# A minibinder against a Bacteroidales protein annotated as a nuclear pore complex subunit

The target sequence, possibly one domain of the protein, is: MEGYFTAASEDSPSIMFDAEKGFIEIVGKSLPENANACYNPLFNLVKEYIKSPQQKTTVNLRLLYLNSSSAKKILEIITLLECLPKQGYDVDLLWHYNANDEDMHEEGEEFKRMTDLQVTLISEE

The starting binder, 67 residues long, is: HNLTPEERLEKRQLKAFMIFYRLQRLLAKGTIDSPEDKAALAEIQREIAGLTEEEIAFLINLVFIDQ

Predicted structure:
């Protein structure tokens, strides 16, 4: 299967989804003017993916900035994936943050509290 | 890192949104019986009490517009 990829812009992250590898990646600043337009293609792909998922799914988040509308959309996508561990599949969410970015670190800790998925925070130097 | 005034406002709004989201998830369980759930509710209540009037107004707008 071909992967899904959109390139980052000034205010929108890059988004990658590879259904054959069970891999989702969101990288960059996320404050798009229209969060639905930015994220709904990924949401729809993940909605179909969970019908026949890979044994392991990895969500790799490398956000440099996150607003509330983007957080809501990302949480909707994460919520789709929450059914998978209940069905015996592995799902790992990796939250990367720069070591000097206290806001992004705190936001990752909050994401751990906001989902049943296993969330691993990764400090980058 | 120097955030603009607009970016600082968005960060406060994001924090308020996350607190409210955690509350919604807790209440969606139906009953709050376990010691863990009661502690989580108490923590959320303390965090809500620390929000400014502007942050609370933002949450009210989210509830009525985005739901």
């Amino acid at each position: 299967m071909e992967g899904y990829f959109t390139a980052a812009s000034e205010d929108s992250p890059s988004i990658m989804f590879d259904a054959e590898k069970g891999f989702i990646e969101i990288v960059g600043k996320s404050l798009p003017e229209n969060a639905n337009a930015c994220y709904n293609p990924l949401f729809n792909l993940v909605k179909e993916y969970i019908k026949s998922p890979q044994q392991k799914t990895t969500v790799n988040l490398r956000l440099l900035y996150l607003n509330s509308s983007s957080a809501k959309k990302i949480l909707e996508i994460i919520t789709l994936l929450e059914c998978l561990p209940k069905q015996g599949y592995d799902v790992d969410l990796l939250w990367h943050y720069n070591a000097n970015d206290e806001d992004m670190h705190e936001e990752g800790e909050e994401f751990k509290r906001m989902t049943d998925l296993q969330v691993t925070l990764i400090s980058e130097e | 890192h120097n955030l603009t005034p607009e970016e600082r406002l968005e960060k406060r709004q994001l924090k308020a949104f996350m607190i409210f989201y955690r509350l919604q998830r807790l209440l969606a369980k139906g009953t709050i019986d376990s010691p863990e759930d009661k502690a989580a509710l108490a923590e959320i209540q303390r965090e809500i009490a620390g929000l400014t009037e502007e942050e609370i107004a933002f949450l009210i707008n989210l509830v009525f517009i985005d739901q």

The binder lays its first helix across a largely helical site. Near one end, binder Glu7, Glu10 and Lys11 surround target Tyr65. In the middle, binder Leu14, Phe17, Met18 and Tyr21 cover a surface that includes target Leu66, Ser68, Leu75, Phe111 and Met114. Charged target residues border this patch, among them Glu82, Glu107, Glu110, Arg113 and Asp116.

Each variant is made from the running best and compared with it. All structures and binding changes described here come from computation, and none is an experimental observation.

## Glu10Leu and Tyr21Gly

With Glu10Leu and Tyr21Gly together, the binder is predicted to bind more weakly. Both lie in the first helix. Leu10 rests against target Tyr65 but cannot make the hydrogen bond that glutamate did. The ring of Tyr21 covered target Leu75 and Met114, whereas glycine only grazes Met114 and is also a poor helix former. Either mutation could be responsible, and the starting design stays the running best.

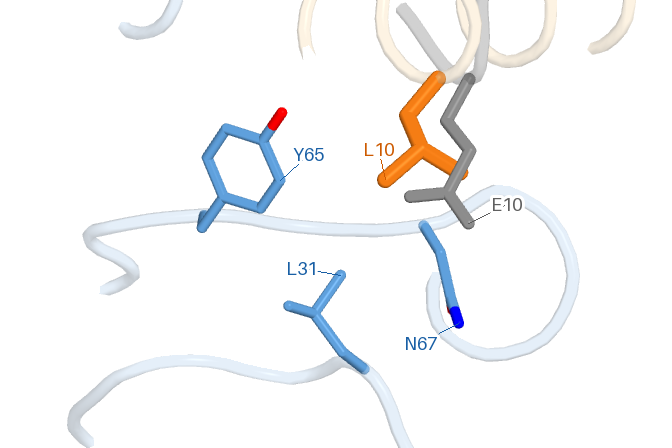
Glu10Leu with target Leu31, Tyr65 and Asn67, showing the old side chain in gray, the new one in orange and the target's residues in blue. These views use one predicted model apiece and draw its polar contacts as dashes; only those that persist from model to model count as bonds in the text.

## Met18Ala

Met18Ala is predicted to impair binding. From the middle of the first helix, methionine reaches target Glu107, Glu110, Phe111 and Met114. Alanine keeps only Glu110 and Met114, and binder Glu7 and Lys11 also lose their hold on target Tyr65. A long, flexible nonpolar side chain probably fills space that a methyl group leaves empty, so Met18 stays.

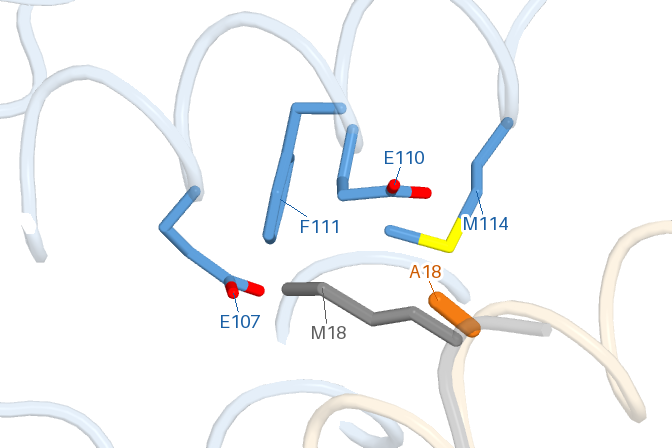
Met18Ala with target Glu107, Glu110, Phe111 and Met114.

## Leu14Met

The Leu14Met variant is predicted to bind much more weakly. One helical turn before Met18, leucine sits against target Leu66, Ser68 and Glu107. With methionine the complex has no reliable modelled arrangement, so new contacts cannot be assigned. Both residues are nonpolar, which suggests that leucine's compact, branched shape matters. Leu14 is retained.

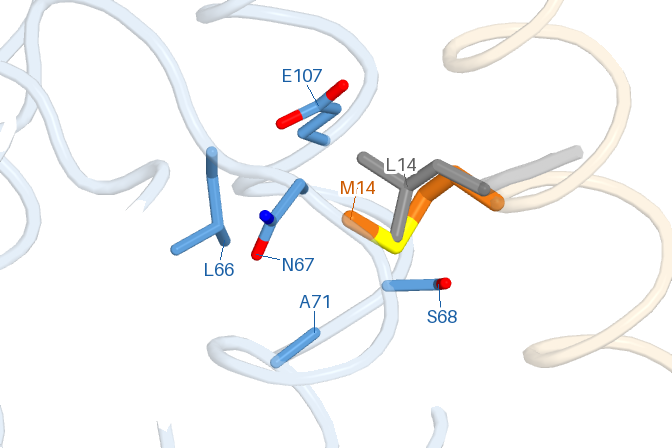
Leu14Met with target Leu66, Asn67, Ser68, Ala71 and Glu107.

## Arg22Asp

Arg22Asp is predicted to impair binding severely. Arginine at this first-helix position has mixed surroundings: it forms a salt bridge with target Glu110 and touches Met114, but also lies against the like-charged Arg113. The variant cannot be placed on the target with confidence. Aspartate would give up the salt bridge and might itself be repelled by Glu110. The mutation is dropped.

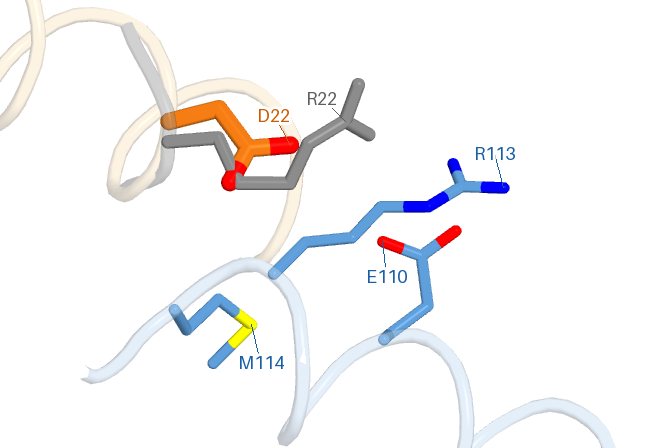
Arg22Asp, with the variant laid onto the earlier design's pose, beside target Glu110, Arg113 and Met114.

## Tyr21Leu

Much weaker binding is predicted for Tyr21Leu. Tyrosine's contacts with target Leu75 and Met114 might seem to suit any large nonpolar residue, yet leucine leaves the binding geometry uncertain. The flat ring may cover this surface in a way leucine cannot. Size alone is not the explanation, since the variant containing Gly21 suffers less, for reasons the contacts do not reveal. Tyr21 stays.

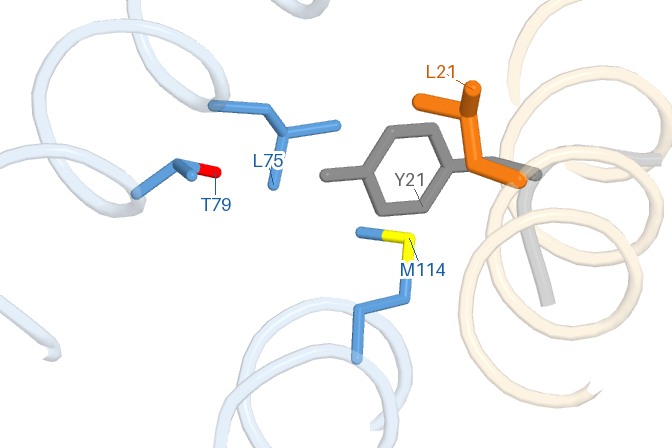
Tyr21Leu with target Leu75, Thr79 and Met114.

## Glu6Lys and Ala40Glu

The variant combining Glu6Lys and Ala40Glu is predicted to bind more tightly. Position 6, in the first helix, makes no lasting target contact with either side chain. Ala40, in the second helix, makes none either, but glutamate there forms a salt bridge with target Arg113. Binder Arg25 also gains contact with target Thr115, while Glu7 loses a backbone hydrogen bond to target Tyr65. The new charge pair is a plausible cause, although neither mutation is tested alone. Both are carried forward in the new running best.

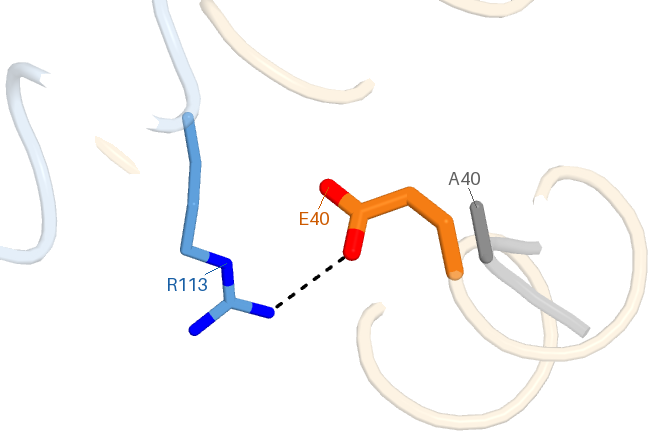
Ala40Glu with target Arg113.

## Gln24Lys

Gln24Lys leaves predicted binding essentially unchanged. Although it lies on the first helix, neither glutamine nor lysine at this position engages the target consistently, so the added charge has no evident partner. The running best keeps Gln24.

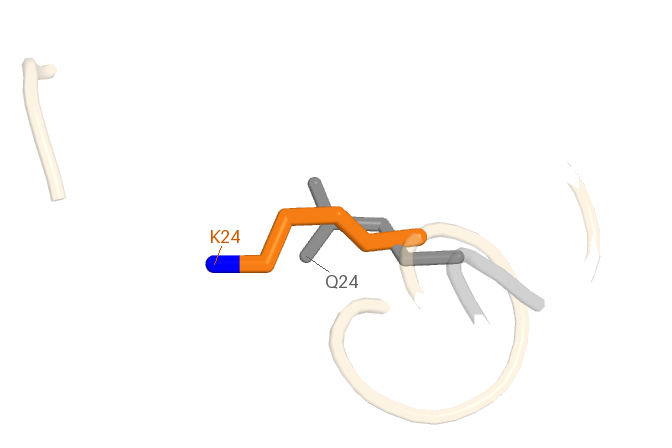
Gln24Lys, with no target residue close enough to be drawn.

## Arg25Ala and Gln67Arg

Together, Arg25Ala and Gln67Arg are predicted to impair binding greatly. Arg25, late in the first helix, forms salt bridges with target Glu82 and Asp116, donates a hydrogen bond to the backbone of Met114, and rests on Met114 and Thr115. Alanine loses all of this. Binder position 67, at the chain's end, has no persistent target contact before or after. Removing Arg25 is therefore the likelier cause, though the pairing prevents a firm assignment. Neither mutation is kept.

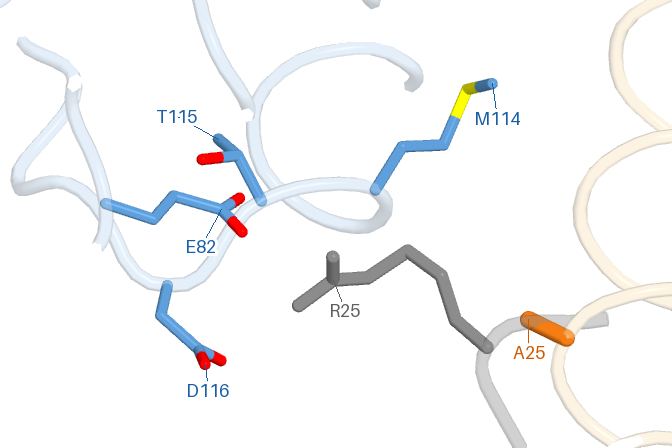
Arg25Ala with target Glu82, Met114, Thr115 and Asp116.

## Arg22Val

Arg22Val is predicted to improve binding. Valine gives up the salt bridge to target Glu110 and the contact with Met114, but still touches Arg113 and no longer brings a positive charge up to it. Together with the aspartate result, this suggests that either charge meets an unfavorable neighbor between target Glu110 and Arg113, while a small neutral side chain avoids both. A salt bridge can be worth surrendering when repulsion comes with it. Val22 joins the running best.

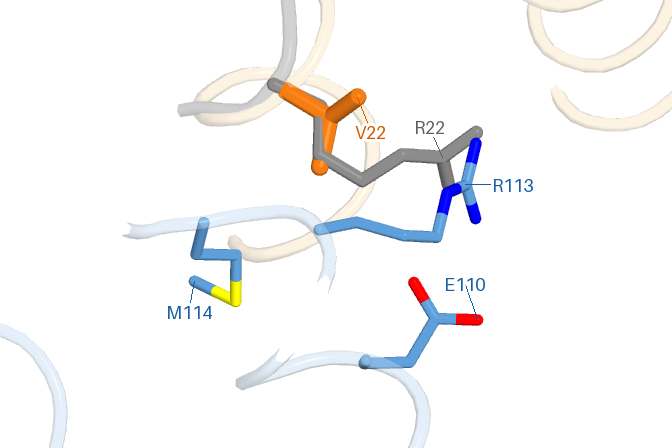
Arg22Val with target Glu110, Arg113 and Met114.

## Arg25Lys

The Arg25Lys variant is predicted to bind about as well as the running best. Lysine preserves the salt bridge to target Asp116 and the packing against Met114 and Thr115, but loses the bridge to Glu82 and the backbone hydrogen bond. Binder Val22 picks up contact with target Met114. In light of the variant containing Ala25, a long, positively charged side chain seems to supply most of what is needed here. With no predicted gain, Arg25 remains.

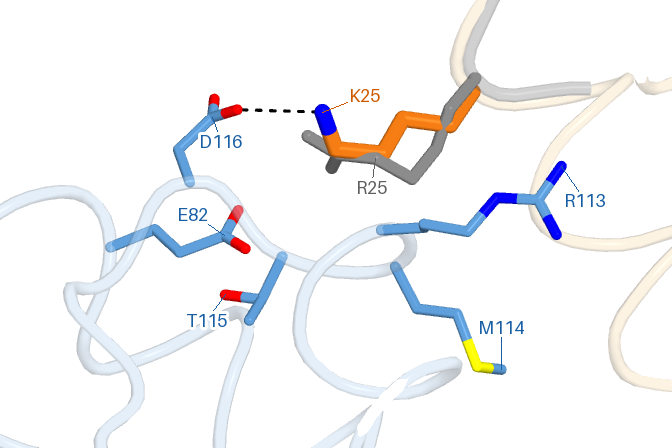
Arg25Lys with target Glu82, Arg113, Met114, Thr115 and Asp116.

## Glu55Asp

Tighter binding is predicted for Glu55Asp. This third-helix position has no sustained target contact with either acid, and the differences appear elsewhere. Binder Phe58 and Leu62 come to rest on target Ser68 and Ser69, respectively. Binder Leu14 and Phe17 stop packing against target Ser68, and Leu14 gains a backbone hydrogen bond to it. The shorter side chain may alter how the third helix sits, but the contacts offer no direct explanation. Asp55 is carried forward.

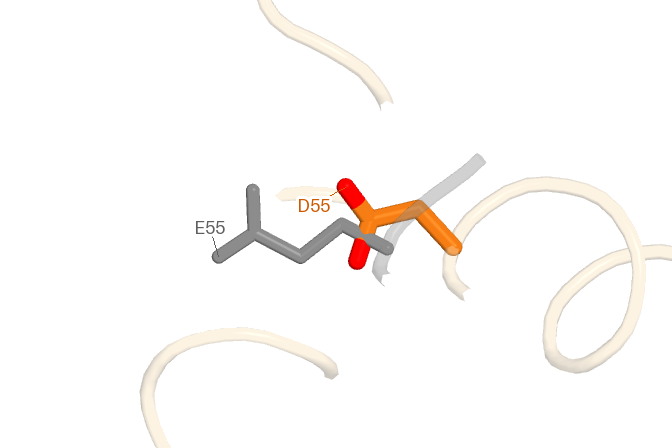
Glu55Asp, with no target residue close enough to be drawn.

## Gln24Lys with Val22 and Asp55 present

In this background, Gln24Lys again makes no appreciable difference to predicted binding. Position 24 still lacks a regular partner on the target, and glutamine is retained.

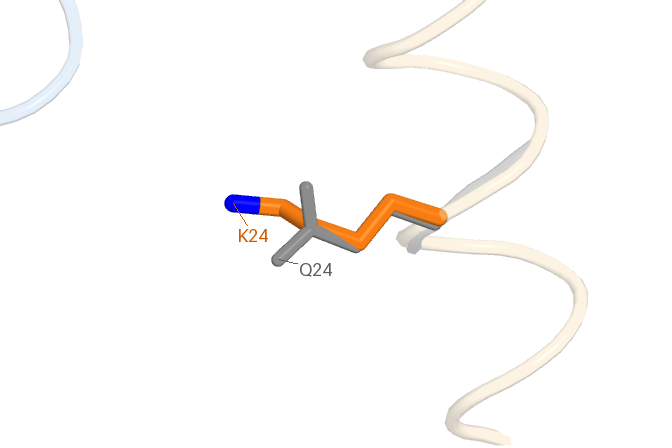
Gln24Lys, with no target residue near enough to show.

## Glu40Trp

The Glu40Trp variant is predicted to bind far more weakly. Tryptophan lies against target Arg113 and forms a hydrogen bond to Glu110, but the salt bridge to Arg113 is gone. Two other interactions present in the running best also disappear: the salt bridge from binder Glu47 to target Arg113, and the hydrogen bond from binder Tyr21 to target Thr79. New contacts by binder Phe17, Arg25 and Leu62 evidently do not compensate. Target Arg113 appears better served by a carboxylate, and the bulky ring may also disturb the fit. Glu40 stays.

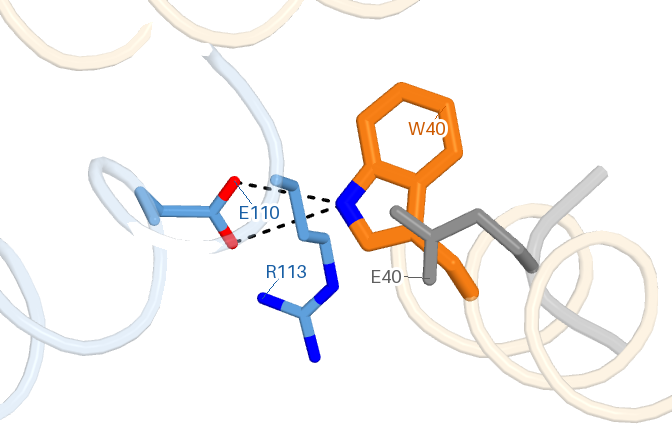
Glu40Trp, with the old binder laid onto the new pose, beside target Glu110 and Arg113.

## Leu59Gly

Leu59Gly is predicted to improve binding. Neither residue at this third-helix position holds a contact with the target. Binder Leu14 and Phe17 regain their packing against target Ser68, and Phe17 also reaches Met114. The backbone hydrogen bond from Leu14 is lost, as is the contact between binder Leu62 and target Ser69. Removing the side chain may let the helices settle differently, though that is conjecture, and glycine usually destabilizes a helix. Gly59 enters the running best.

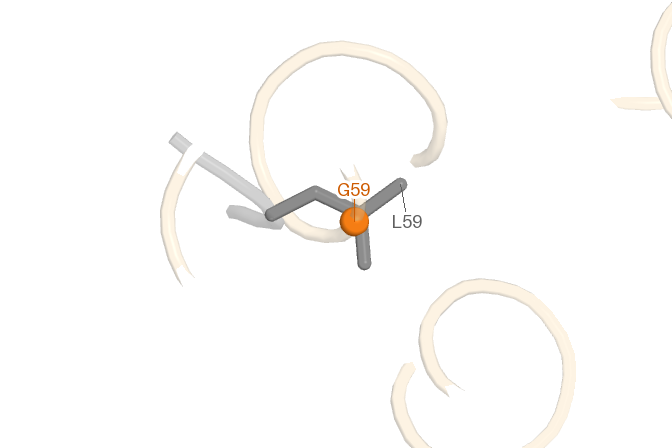
Leu59Gly, with no target residue close enough to be drawn.

## Leu14Arg

Leu14Arg is predicted to impair binding sharply. In place of leucine's simple packing, arginine forms a salt bridge with target Glu107 and hydrogen bonds to Ser68 and the backbone of Leu66, while touching Leu66, Asn67 and Glu107. However, binder Lys11 now pairs with target Asp103 instead of Glu107, and both it and binder Glu7 leave target Tyr65. The new polar bonds probably fail to repay the cost of fitting a long, charged group into leucine's place. The mutation is not kept.

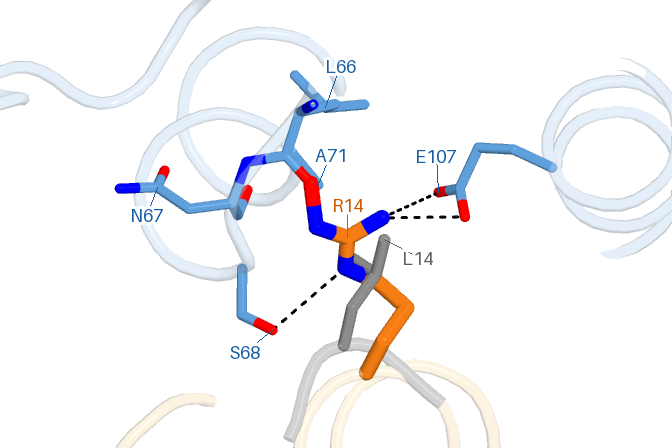
Leu14Arg with target Leu66, Asn67, Ser68, Ala71 and Glu107.

## Leu14Lys

With Leu14Lys, the design is predicted to bind more weakly. Lysine also forms a salt bridge with target Glu107 and a hydrogen bond to the backbone of Leu66, but binder Glu7, Glu10 and Lys11 all stop packing against target Tyr65. The penalty is smaller than for arginine or methionine, so charge alone cannot explain the pattern. All three replacements are longer than leucine and lack its early branch, which points to shape. Leu14 stays.

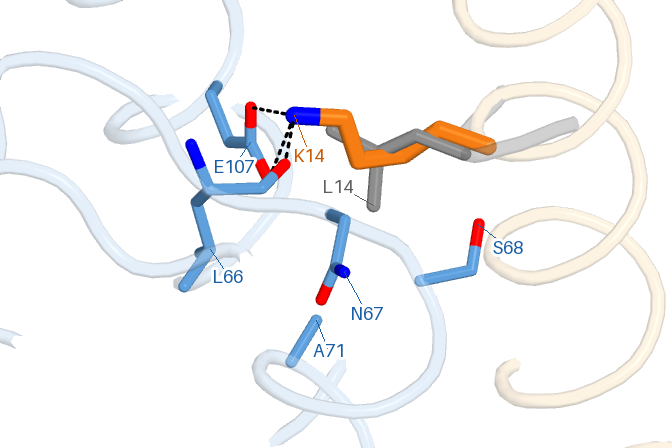
Leu14Lys with target Leu66, Asn67, Ser68, Ala71 and Glu107.

## The resulting design

The best design overall carries Glu6Lys, Arg22Val, Ala40Glu, Glu55Asp and Leu59Gly. It is predicted to bind much more tightly than the starting design, and its interface is modelled with confidence.

Its sequence is: HNLTPKERLEKRQLKAFMIFYVLQRLLAKGTIDSPEDKAELAEIQREIAGLTEEDIAFGINLVFIDQ

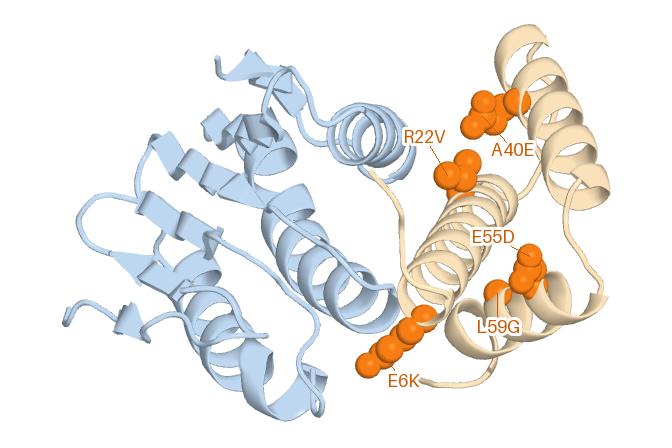
The whole final complex, with the target in pale blue, the binder in pale orange and the side chains that differ from the start as orange spheres.

## What this target wants from a binder

The predictions favor a first helix with closely fitting side chains at its center: branched leucine at 14 against target Leu66 and Ser68, long methionine at 18 reaching target Phe111, and tyrosine at 21 over target Leu75 and Met114. Binder Phe17 shares this surface, and binder Phe58 and Leu62 add contacts at target Ser68, though none of these three is varied.

At the rim, the predictions favor a long positive side chain at binder position 25 facing target Asp116, an acid at 40 facing target Arg113, and a small neutral residue at 22, between opposite target charges. Binder Asp55 and Gly59 are favored too, apparently through indirect effects that may not transfer to another scaffold.

The changes to avoid, by these predictions, are longer or charged side chains at binder position 14, shrinking 18 or 25 to alanine, removing the ring at 21, a charge at 22, and a bulky aromatic at 40. Extra polar contacts appear to be a poor trade when they disturb the packing around them.